Designing a nanobody against a MoaD/ThiS family protein

Target, a MoaD/ThiS family protein from Methanomicrobiales: MPERNKRGNNVIKIRIRAFARFREIFGEETELSVPDGTTLAGALAEFAARSPEGRGALYEPGGALHRYVVLMKNGARIGHASAGADVLREGDELVVYPPVAGG

Starting nanobody, numbered sequentially along the chain: QVQLQESGGGLVQAGGSLRLSCAASGTTISIYDMGWYRQAPGKERELVAGIFPGGMTIYADSVKSRFTISRDNAKNTVYLQMNSLKPEDTAVYYCAALGSSSFGPDYWGQGTQVTVSS

Here is the predicted structure of the unmutated complex.
């Protein structure tokens, strides 16, 4: 076991895949270790905190996720309002990608 | 001038298969993230499958294990093999090339209709 945390404070590993312009900023795939019980919103915040460019790509200055960020967990689209309640599990795969825009 | 042209749509019975093709001109698709999107009547266009330049793929949960995205660089073409089709797969399917734009794909095809009847 990797931690000397309190009982129940294990870490889990998740993957974040970045598509399109987010791939240029974050790379194609990042493995992230987060505490058990971390939500999708919490994992994104940790992910973004790894670089100033990353923070700016995912968040508006006021701290809300950019409306130009679409979230997917294990192939299911997750709305921004739901991300704070979406508890992650070991091996979850998250995808960030741009929304649909008219050509 | 980049152009994307879908083909292979049509009417098919539930449980059937179709293979969609997206032929590109004006660029080399191997440098783009390529995606298939679909739009059902009254719904928003959604990502169905994506393929990275290095070959890694992503899929929407609703199509995992039934659909396969692939590409043929020699033909500058991306494919979507759709198996075990369900009525809920009925939609217009769009090919897209995704680059650096934060507002969405850089290029879209015209779309091809897929209709799945029971």
């Amino acid at each position: 076991m990797p931690e000397r945390n309190k009982r129940g404070n294990n870490v889990i590993k998740i993957r974040i895949r970045a598509f399109a312009r987010f791939r240029e900023i974050f790379g194609e795939e990042t493995e992230l270790s987060v505490p058990d019980g971390t939500t999708l919103a919490g994992a994104l915040a940790e992910f973004a905190a790894r670089s100033p460019e990353g923070r700016g790509a995912l968040y508006e200055p006021g701290g809300a996720l950019h409306r130009y960020v679409v979230l997917m967990k294990n192939g299911a689209r997750i709305g921004h309002a739901s991300a704070g309640a979406d508890v992650l599990r070991e091996g979850d795969e998250l995808v960030v990608y741009p929304p649909v825009a008219g050509g | 001038q980049v152009q994307l042209q879908e083909s292979g749509g049509g009417l098919v019975q539930a449980g059937g298969s179709l293979r969609l093709s997206c032929a590109a001109s004006g660029t080399t698709i191997s440098i783009y993230d390529m995606g298939w999107y679909r739009q059902a009547p009254g719904k928003e266009r959604e990502l169905v499958a994506g393929i990275f330049p290095g070959g890694m793929t992503i899929y929407a949960d609703s199509v995992k294990s039934r659909f396969t995205i692939s590409r043929d660089n020699a033909k500058n073409t991306v494919y979507l093999q759709m198996n075990s089709l369900k009525p809920e797969d009925t939609a217009v399917y769009y090919c897209a090339a995704l680059g650096s734009s934060s507002f969405g794909p850089d290029y879209w095809g015209q779309g091809t209709q897929v209709t799945v009847s029971s």

All structures and outcomes here are computed, and none has been confirmed by experiment.

Is the I51→E + P53→I variant predicted to bind more tightly than the starting design?

Prediction: No, it binds far more weakly, and its placement is uncertain. In CDR2, I51 only grazes the target's F19, while P53 rests against the target's R23. Adding a charge at one site or losing the rigid proline at the other may unsettle the loop. The starting design remains the current lead.

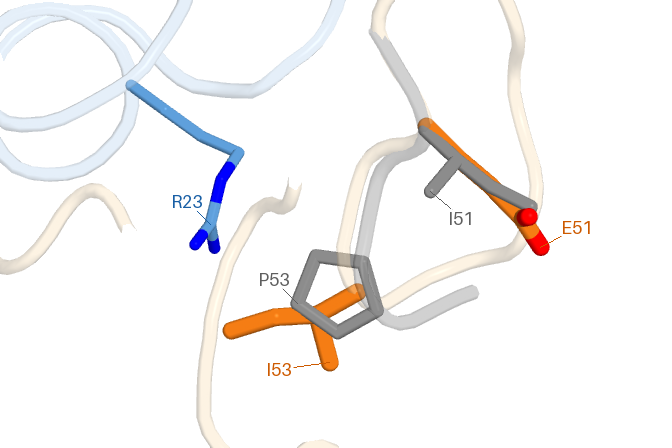
I51→E + P53→I near the target's R23, overlaid on the earlier pose, with old side chains gray, new ones orange and target residues blue. In every panel, a dashed line is a polar contact in that particular model; a bond that most other predictions lack is treated as absent in the text.

Does D33→Y + S100→K retain, exceed or fall short of the current lead's predicted binding?

Prediction: It falls far short, with no reliable pose. D33 in CDR1 touches the target's F19, hydrogen-bonds to its A20 backbone and forms a salt bridge with its R23. Tyrosine cannot supply that negative charge. In CDR3, lysine also puts a positive charge where the S100 backbone bonds to the target's R21.

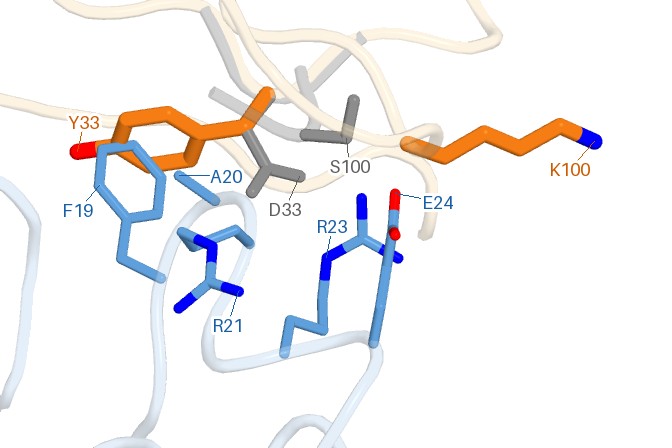
D33→Y + S100→K overlaid near the target's F19, A20, R21, R23 and E24.

Is the modelled effect of G99→S + S102→N on affinity enhancing, neutral or detrimental?

Prediction: Detrimental, and the model cannot place the variant with confidence. Both CDR3 residues meet the target's R21, G99 through a hydrogen bond between backbones and S102 through packing. These contacts do not explain why two modest polar replacements fare poorly.

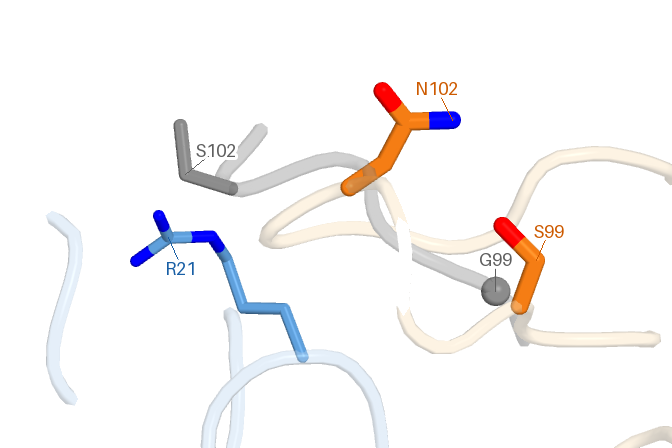
G99→S + S102→N overlaid beside the target's R21.

Is G99→T + F103→E expected to be worse at binding than the current lead?

Prediction: Yes, much worse, with no dependable pose. The binder's F103 lies against the target's Y68, and glutamate swaps that aromatic surface for a charge that is costly to bury. The branched threonine might also disturb the backbone bond to the target's R21.

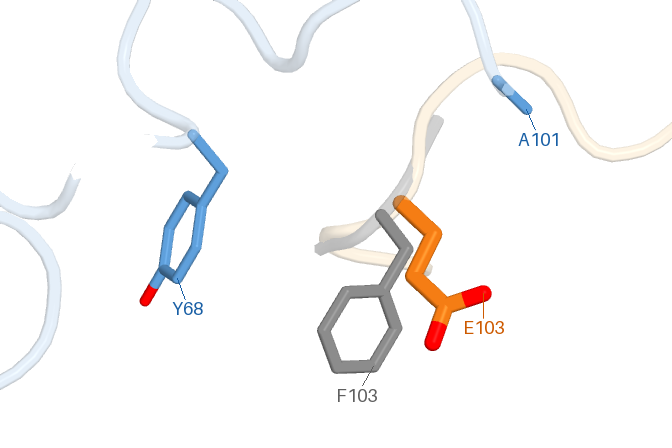
F103→E near the target's Y68 and A101.

If we make D33→R + S101→A, do we lose predicted affinity?

Prediction: Yes, it falls steeply, and the docking is uncertain. S101 in CDR3 only brushes the target's R21 and P98. The likelier cause is the charge reversal at binder position 33, which would face the target's R23 with another arginine.

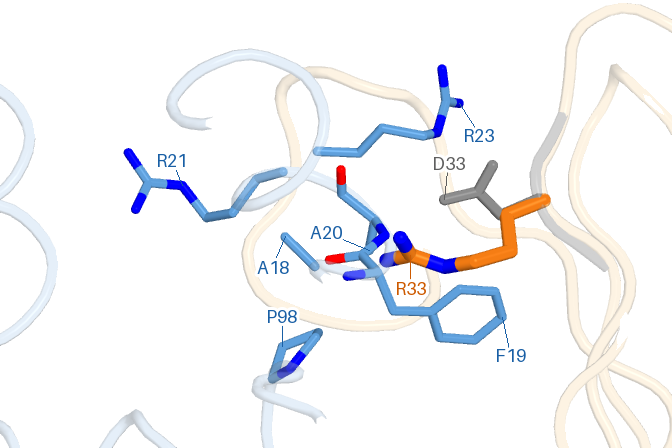
D33→R overlaid near the target's F19, A20, R21 and R23.

Does D33→A + P53→S make the nanobody a weaker binder in the model?

Prediction: Yes, far weaker, and no convincing pose emerges. Both original residues engage the target's R23. Alanine cannot form the salt bridge, and serine lacks the proline ring, so small side chains may leave that arginine unsupported.

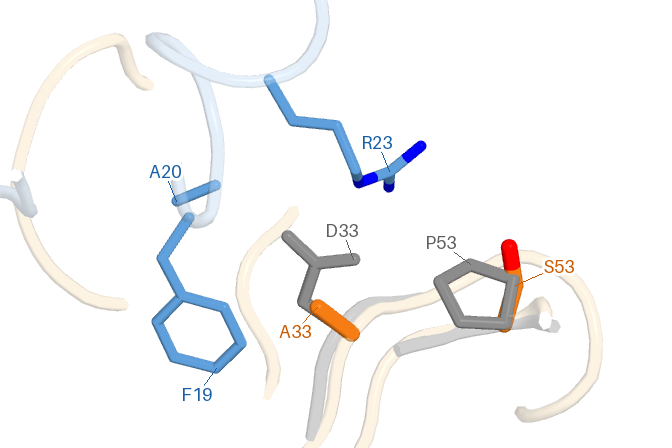
D33→A + P53→S overlaid near the target's F19, A20 and R23.

Is G99→F + G104→V predicted to bind more tightly than the current lead?

Prediction: No, binding is much weaker and the pose is doubtful. G104 in CDR3 skims the target's P98, P99 and A101, and G99 bonds to its R21 backbone. Two hydrophobic side chains might reshape the loop, though neither can be blamed individually.

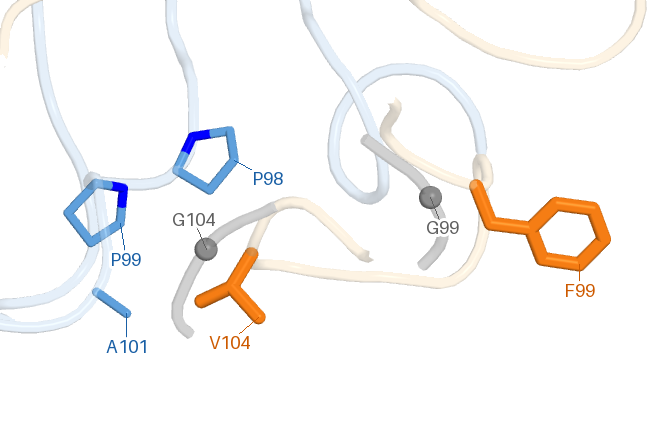
G99→F + G104→V near the target's P98, P99 and A101.

Does M34→L + I58→L retain, exceed or fall short of the current lead's modelled binding?

Prediction: It falls short, without a trustworthy pose. M34 in CDR1 hardly meets the target's F19, while I58 in CDR2 sits against its F19 and V95. Leucine keeps both sites hydrophobic, so shape may matter, perhaps the side-chain branching at position 58.

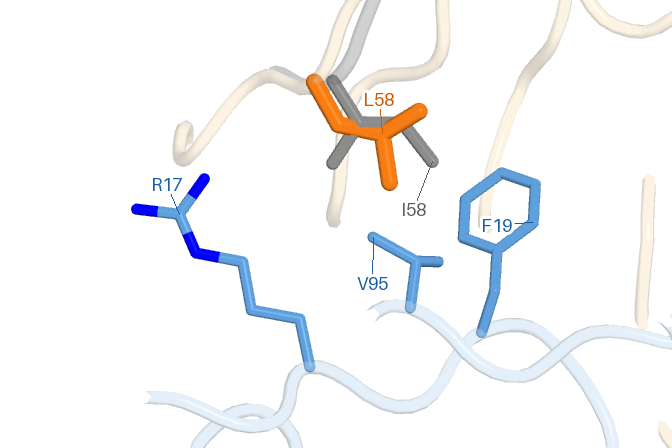
I58→L beside the target's R17, F19 and V95.

How should the predicted effect of D33→R + F52→Y be classed: enhancing, neutral or detrimental?

Prediction: Strongly detrimental, with the placement unresolved. F52 in CDR2 lies against the target's A18, F19 and E28, and tyrosine adds a hydroxyl there. Its effect is hard to judge, since arginine again removes the salt bridge to the target's R23.

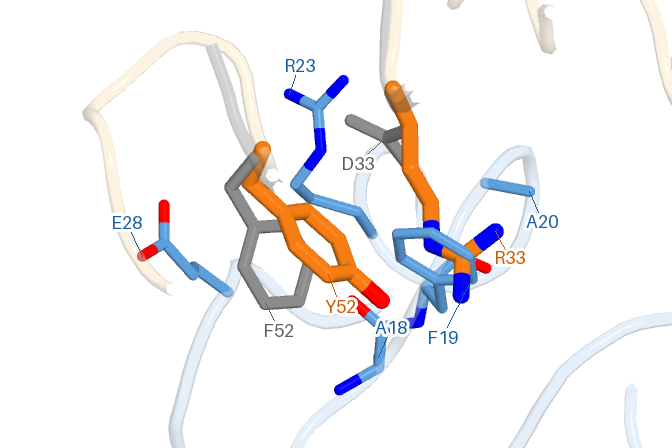
D33→R + F52→Y overlaid near the target's A18, F19, A20, R23 and E28.

Is F52→L + G104→I a worse binder than the current lead in the model?

Prediction: Yes, far worse, and its pose is unreliable. Leucine removes the flat ring beside the target's F19. Isoleucine adds bulk where glycine passes the target's P98 and P99. Either could spoil the fit.

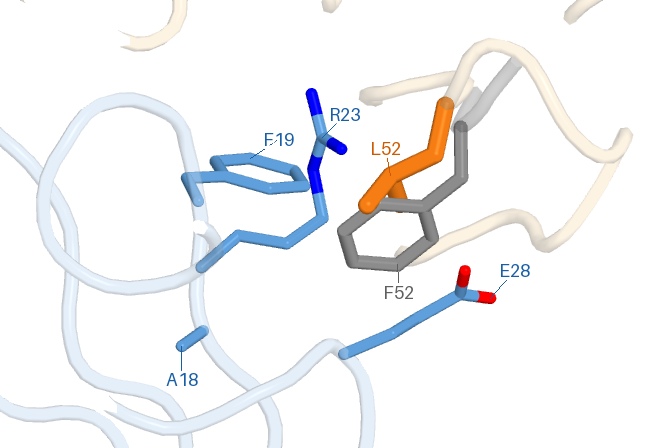
F52→L among the target's A18, F19, R23 and E28.

If we make D33→F + S102→R, is affinity expected to drop?

Prediction: Yes, sharply, and the model finds no firm placement. Phenylalanine can form neither the salt bridge to the target's R23 nor a side-chain hydrogen bond to its A20. The new arginine may also repel the target's R21, which S102 touches.

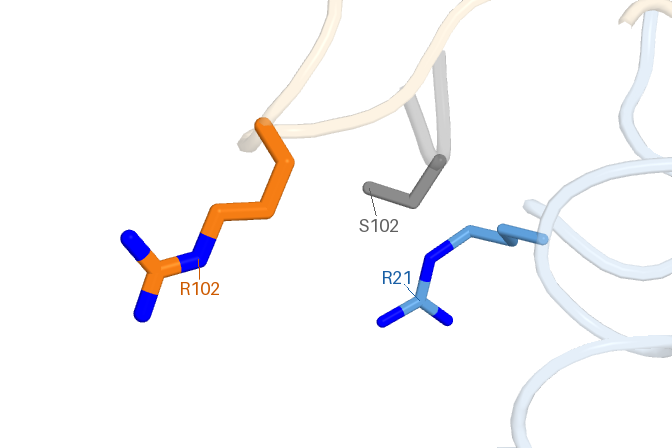
S102→R overlaid beside the target's R21.

Does D33→S + S102→T weaken predicted binding?

Prediction: Yes, greatly, and the pose is in doubt. Threonine adds just a methyl group near the target's R21. Serine at binder position 33 is polar but short and uncharged, which suggests that polarity alone cannot replace aspartate opposite the target's R23.

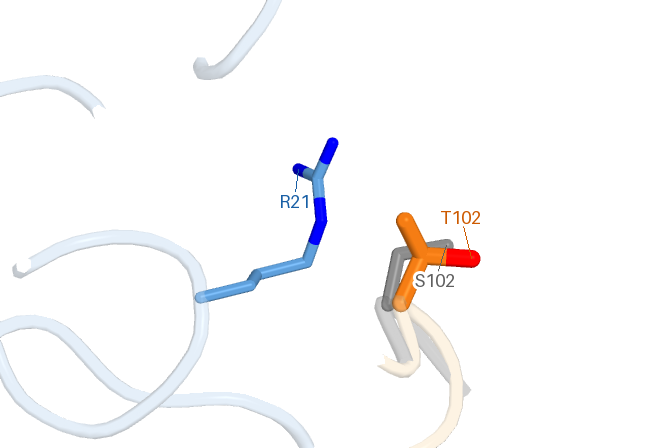
S102→T overlaid next to the target's R21.

Is S102→Y + F103→Y predicted to bind more tightly than the current lead?

Prediction: Yes, much more tightly. Where S102 reaches only the target's R21, Y102 nestles against its R21, F22, I25, A57 and Y68. Y103 keeps the contact with the target's Y68, and the binder's S100 gains a hydrogen bond to the target's E24. A broad ring covering this largely hydrophobic patch probably explains much of the gain, though neither tyrosine is tested alone. This variant becomes the current lead.

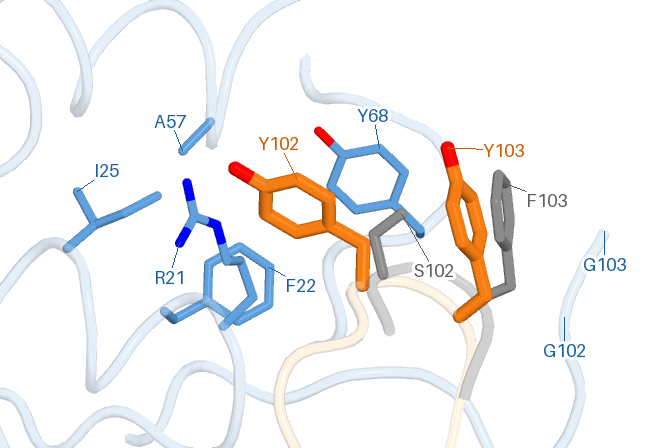
S102→Y + F103→Y with the target's R21, F22, I25, A57 and Y68.

Does T57→M + S100→K retain, exceed or fall short of the current lead's computed binding?

Prediction: It falls short. Position 57 in CDR2 bonds to the target's R17 through its backbone, and methionine preserves this. Lysine might seem suited to the target's acidic E24, yet K100 loses the serine's hydrogen bond and only grazes that residue and R21. The lost bond may contribute, and the current lead stays.

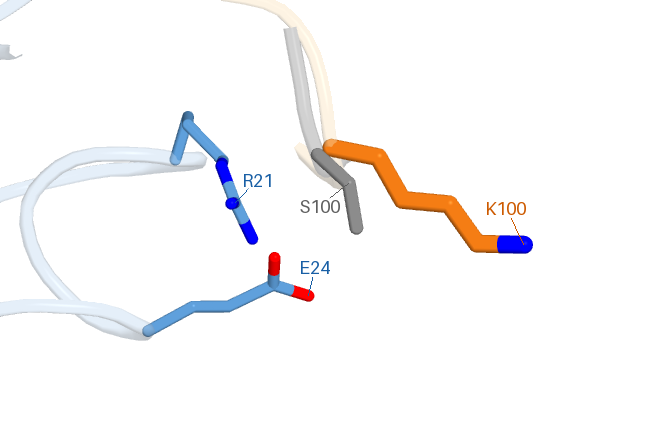
S100→K near the target's R21 and E24.

Is the predicted effect of I31→K + G99→R enhancing, neutral or detrimental?

Prediction: Enhancing. I31 in CDR1 scarcely reaches the target's R23, whereas K31 hydrogen-bonds to it through the backbone. G99, in this lead only loosely touching the target's A20 and R21, gives way to an arginine whose backbone bonds to that of R21. Both new bonds use the binder's main chain, so loop positioning may matter more than charge.

The gain comes despite I58 leaving the target's V95, L98 leaving its F19 and S100 losing the bond to its E24. Both replacements enter the current lead.

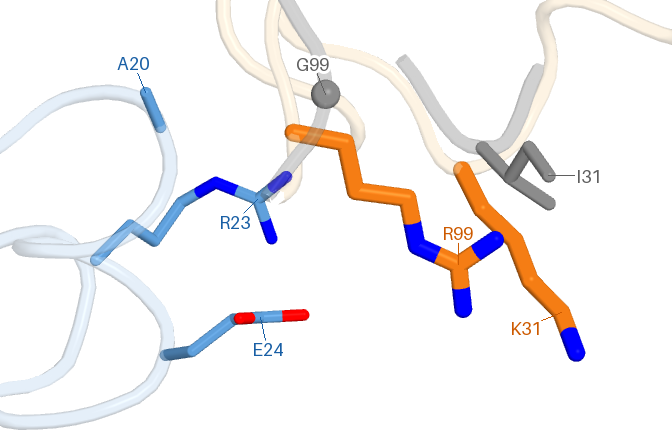
I31→K + G99→R near the target's A20, R23 and E24.

Is P53→A + G104→L expected to bind worse than the current lead?

Prediction: Yes, much worse, with no credible pose. Alanine removes the proline ring from the target's R23, and leucine may crowd its P98 and P99. Both binder positions have fared badly before, though always alongside another replacement.

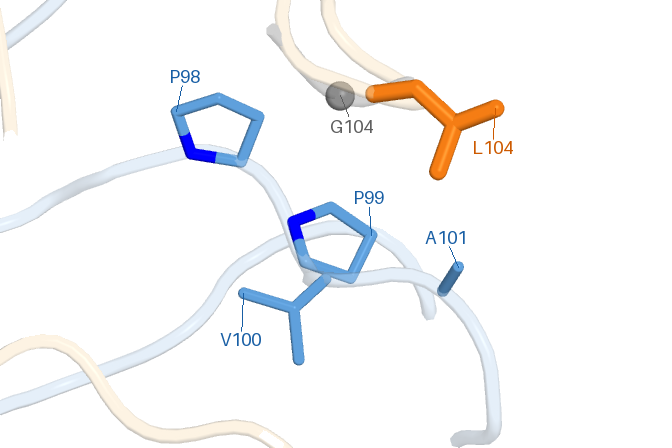
G104→L near the target's P98, P99, V100 and A101.

If we make F52→H + I58→V, do we lose modelled affinity?

Prediction: No, we gain it. In this lead, F52 touches the target's R17, A18, F19, R23 and E28. H52 still lies against F19, R23 and E28, and adds a hydrogen bond to the A18 backbone. I58 contacts only the target's F19, while the smaller V58 also meets its R17 and V95. A compact polar ring and a shorter branched neighbor plausibly let CDR2 settle against this strand surface. The pair joins the current lead.

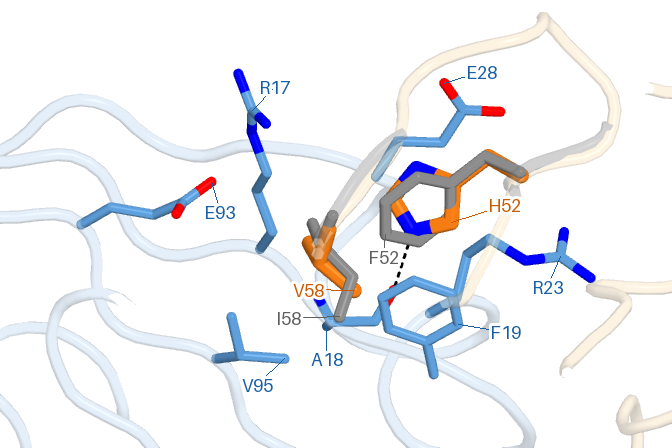
F52→H + I58→V with the target's R17, A18, F19, R23, E28 and V95.

Does R99→G + Y102→S make the current lead a weaker binder in the model?

Prediction: Yes, far weaker. With the starting residues restored, G99 loses the backbone bond to the target's R21. S102 merely brushes that arginine and gives up the target's F22, I25, A57 and Y68, while the binder's V58 loses the target's R17. This supports the value of R99 and Y102 together without separating them, and the current lead keeps both.

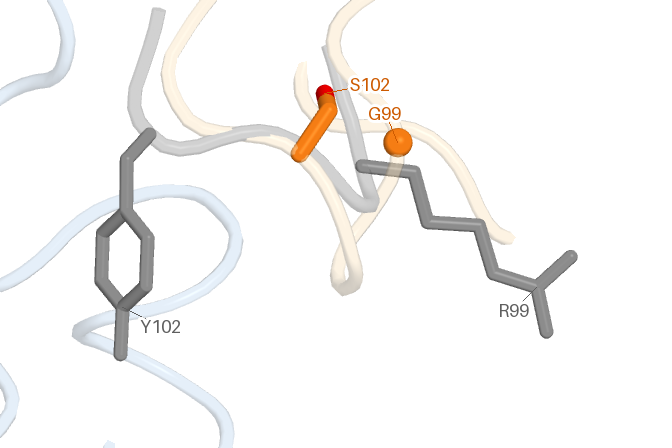
R99→G + Y102→S, with the earlier binder overlaid on the new pose.

The best design overall carries I31→K + F52→H + I58→V + G99→R + S102→Y + F103→Y. It is predicted to bind far better than the start, with a confidently modelled interface.

Final sequence: QVQLQESGGGLVQAGGSLRLSCAASGTTISKYDMGWYRQAPGKERELVAGIHPGGMTVYADSVKSRFTISRDNAKNTVYLQMNSLKPEDTAVYYCAALRSSYYGPDYWGQGTQVTVSS

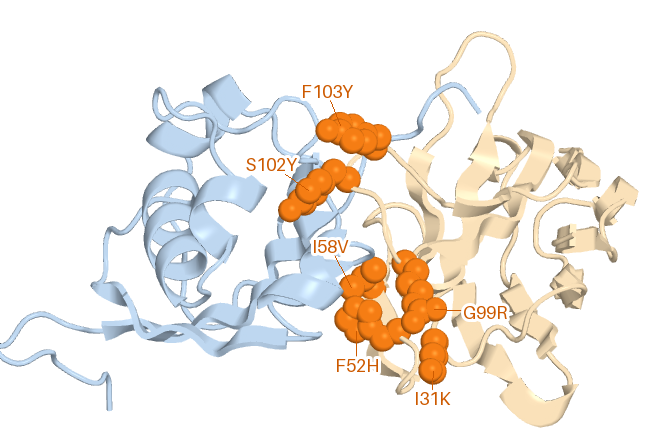
The final complex, with the target pale blue, the binder pale orange and side chains that differ from the start as orange spheres.

What does this target want from a binder?

The predictions favor aspartate at 33 and proline at 53 around the target's R23, and a large aromatic side chain at 102 over its R21, F22, I25, A57 and Y68, with another at 103. Near the target's F19, they favor a small hydrogen-bonding ring at 52 and a compact hydrophobic residue at 58. K31 and R99 offer backbone bonds to the target's R23 and R21. The unchanged framework contributes too: Y37, R45 and W108 meet the target's V100, L47 meets its Y97, and D61 and K64 bond to its G75 and N74 backbone.

The predictions disfavor losing the charge at binder position 33, replacing P53, adding bulk at G104, and placing lysine at 100 or glutamate at 103. Because every replacement comes paired, these preferences are inferences. Position 99 shows the need for caution: serine, threonine and phenylalanine appear in poorer variants, yet arginine, in a different background, belongs to the best.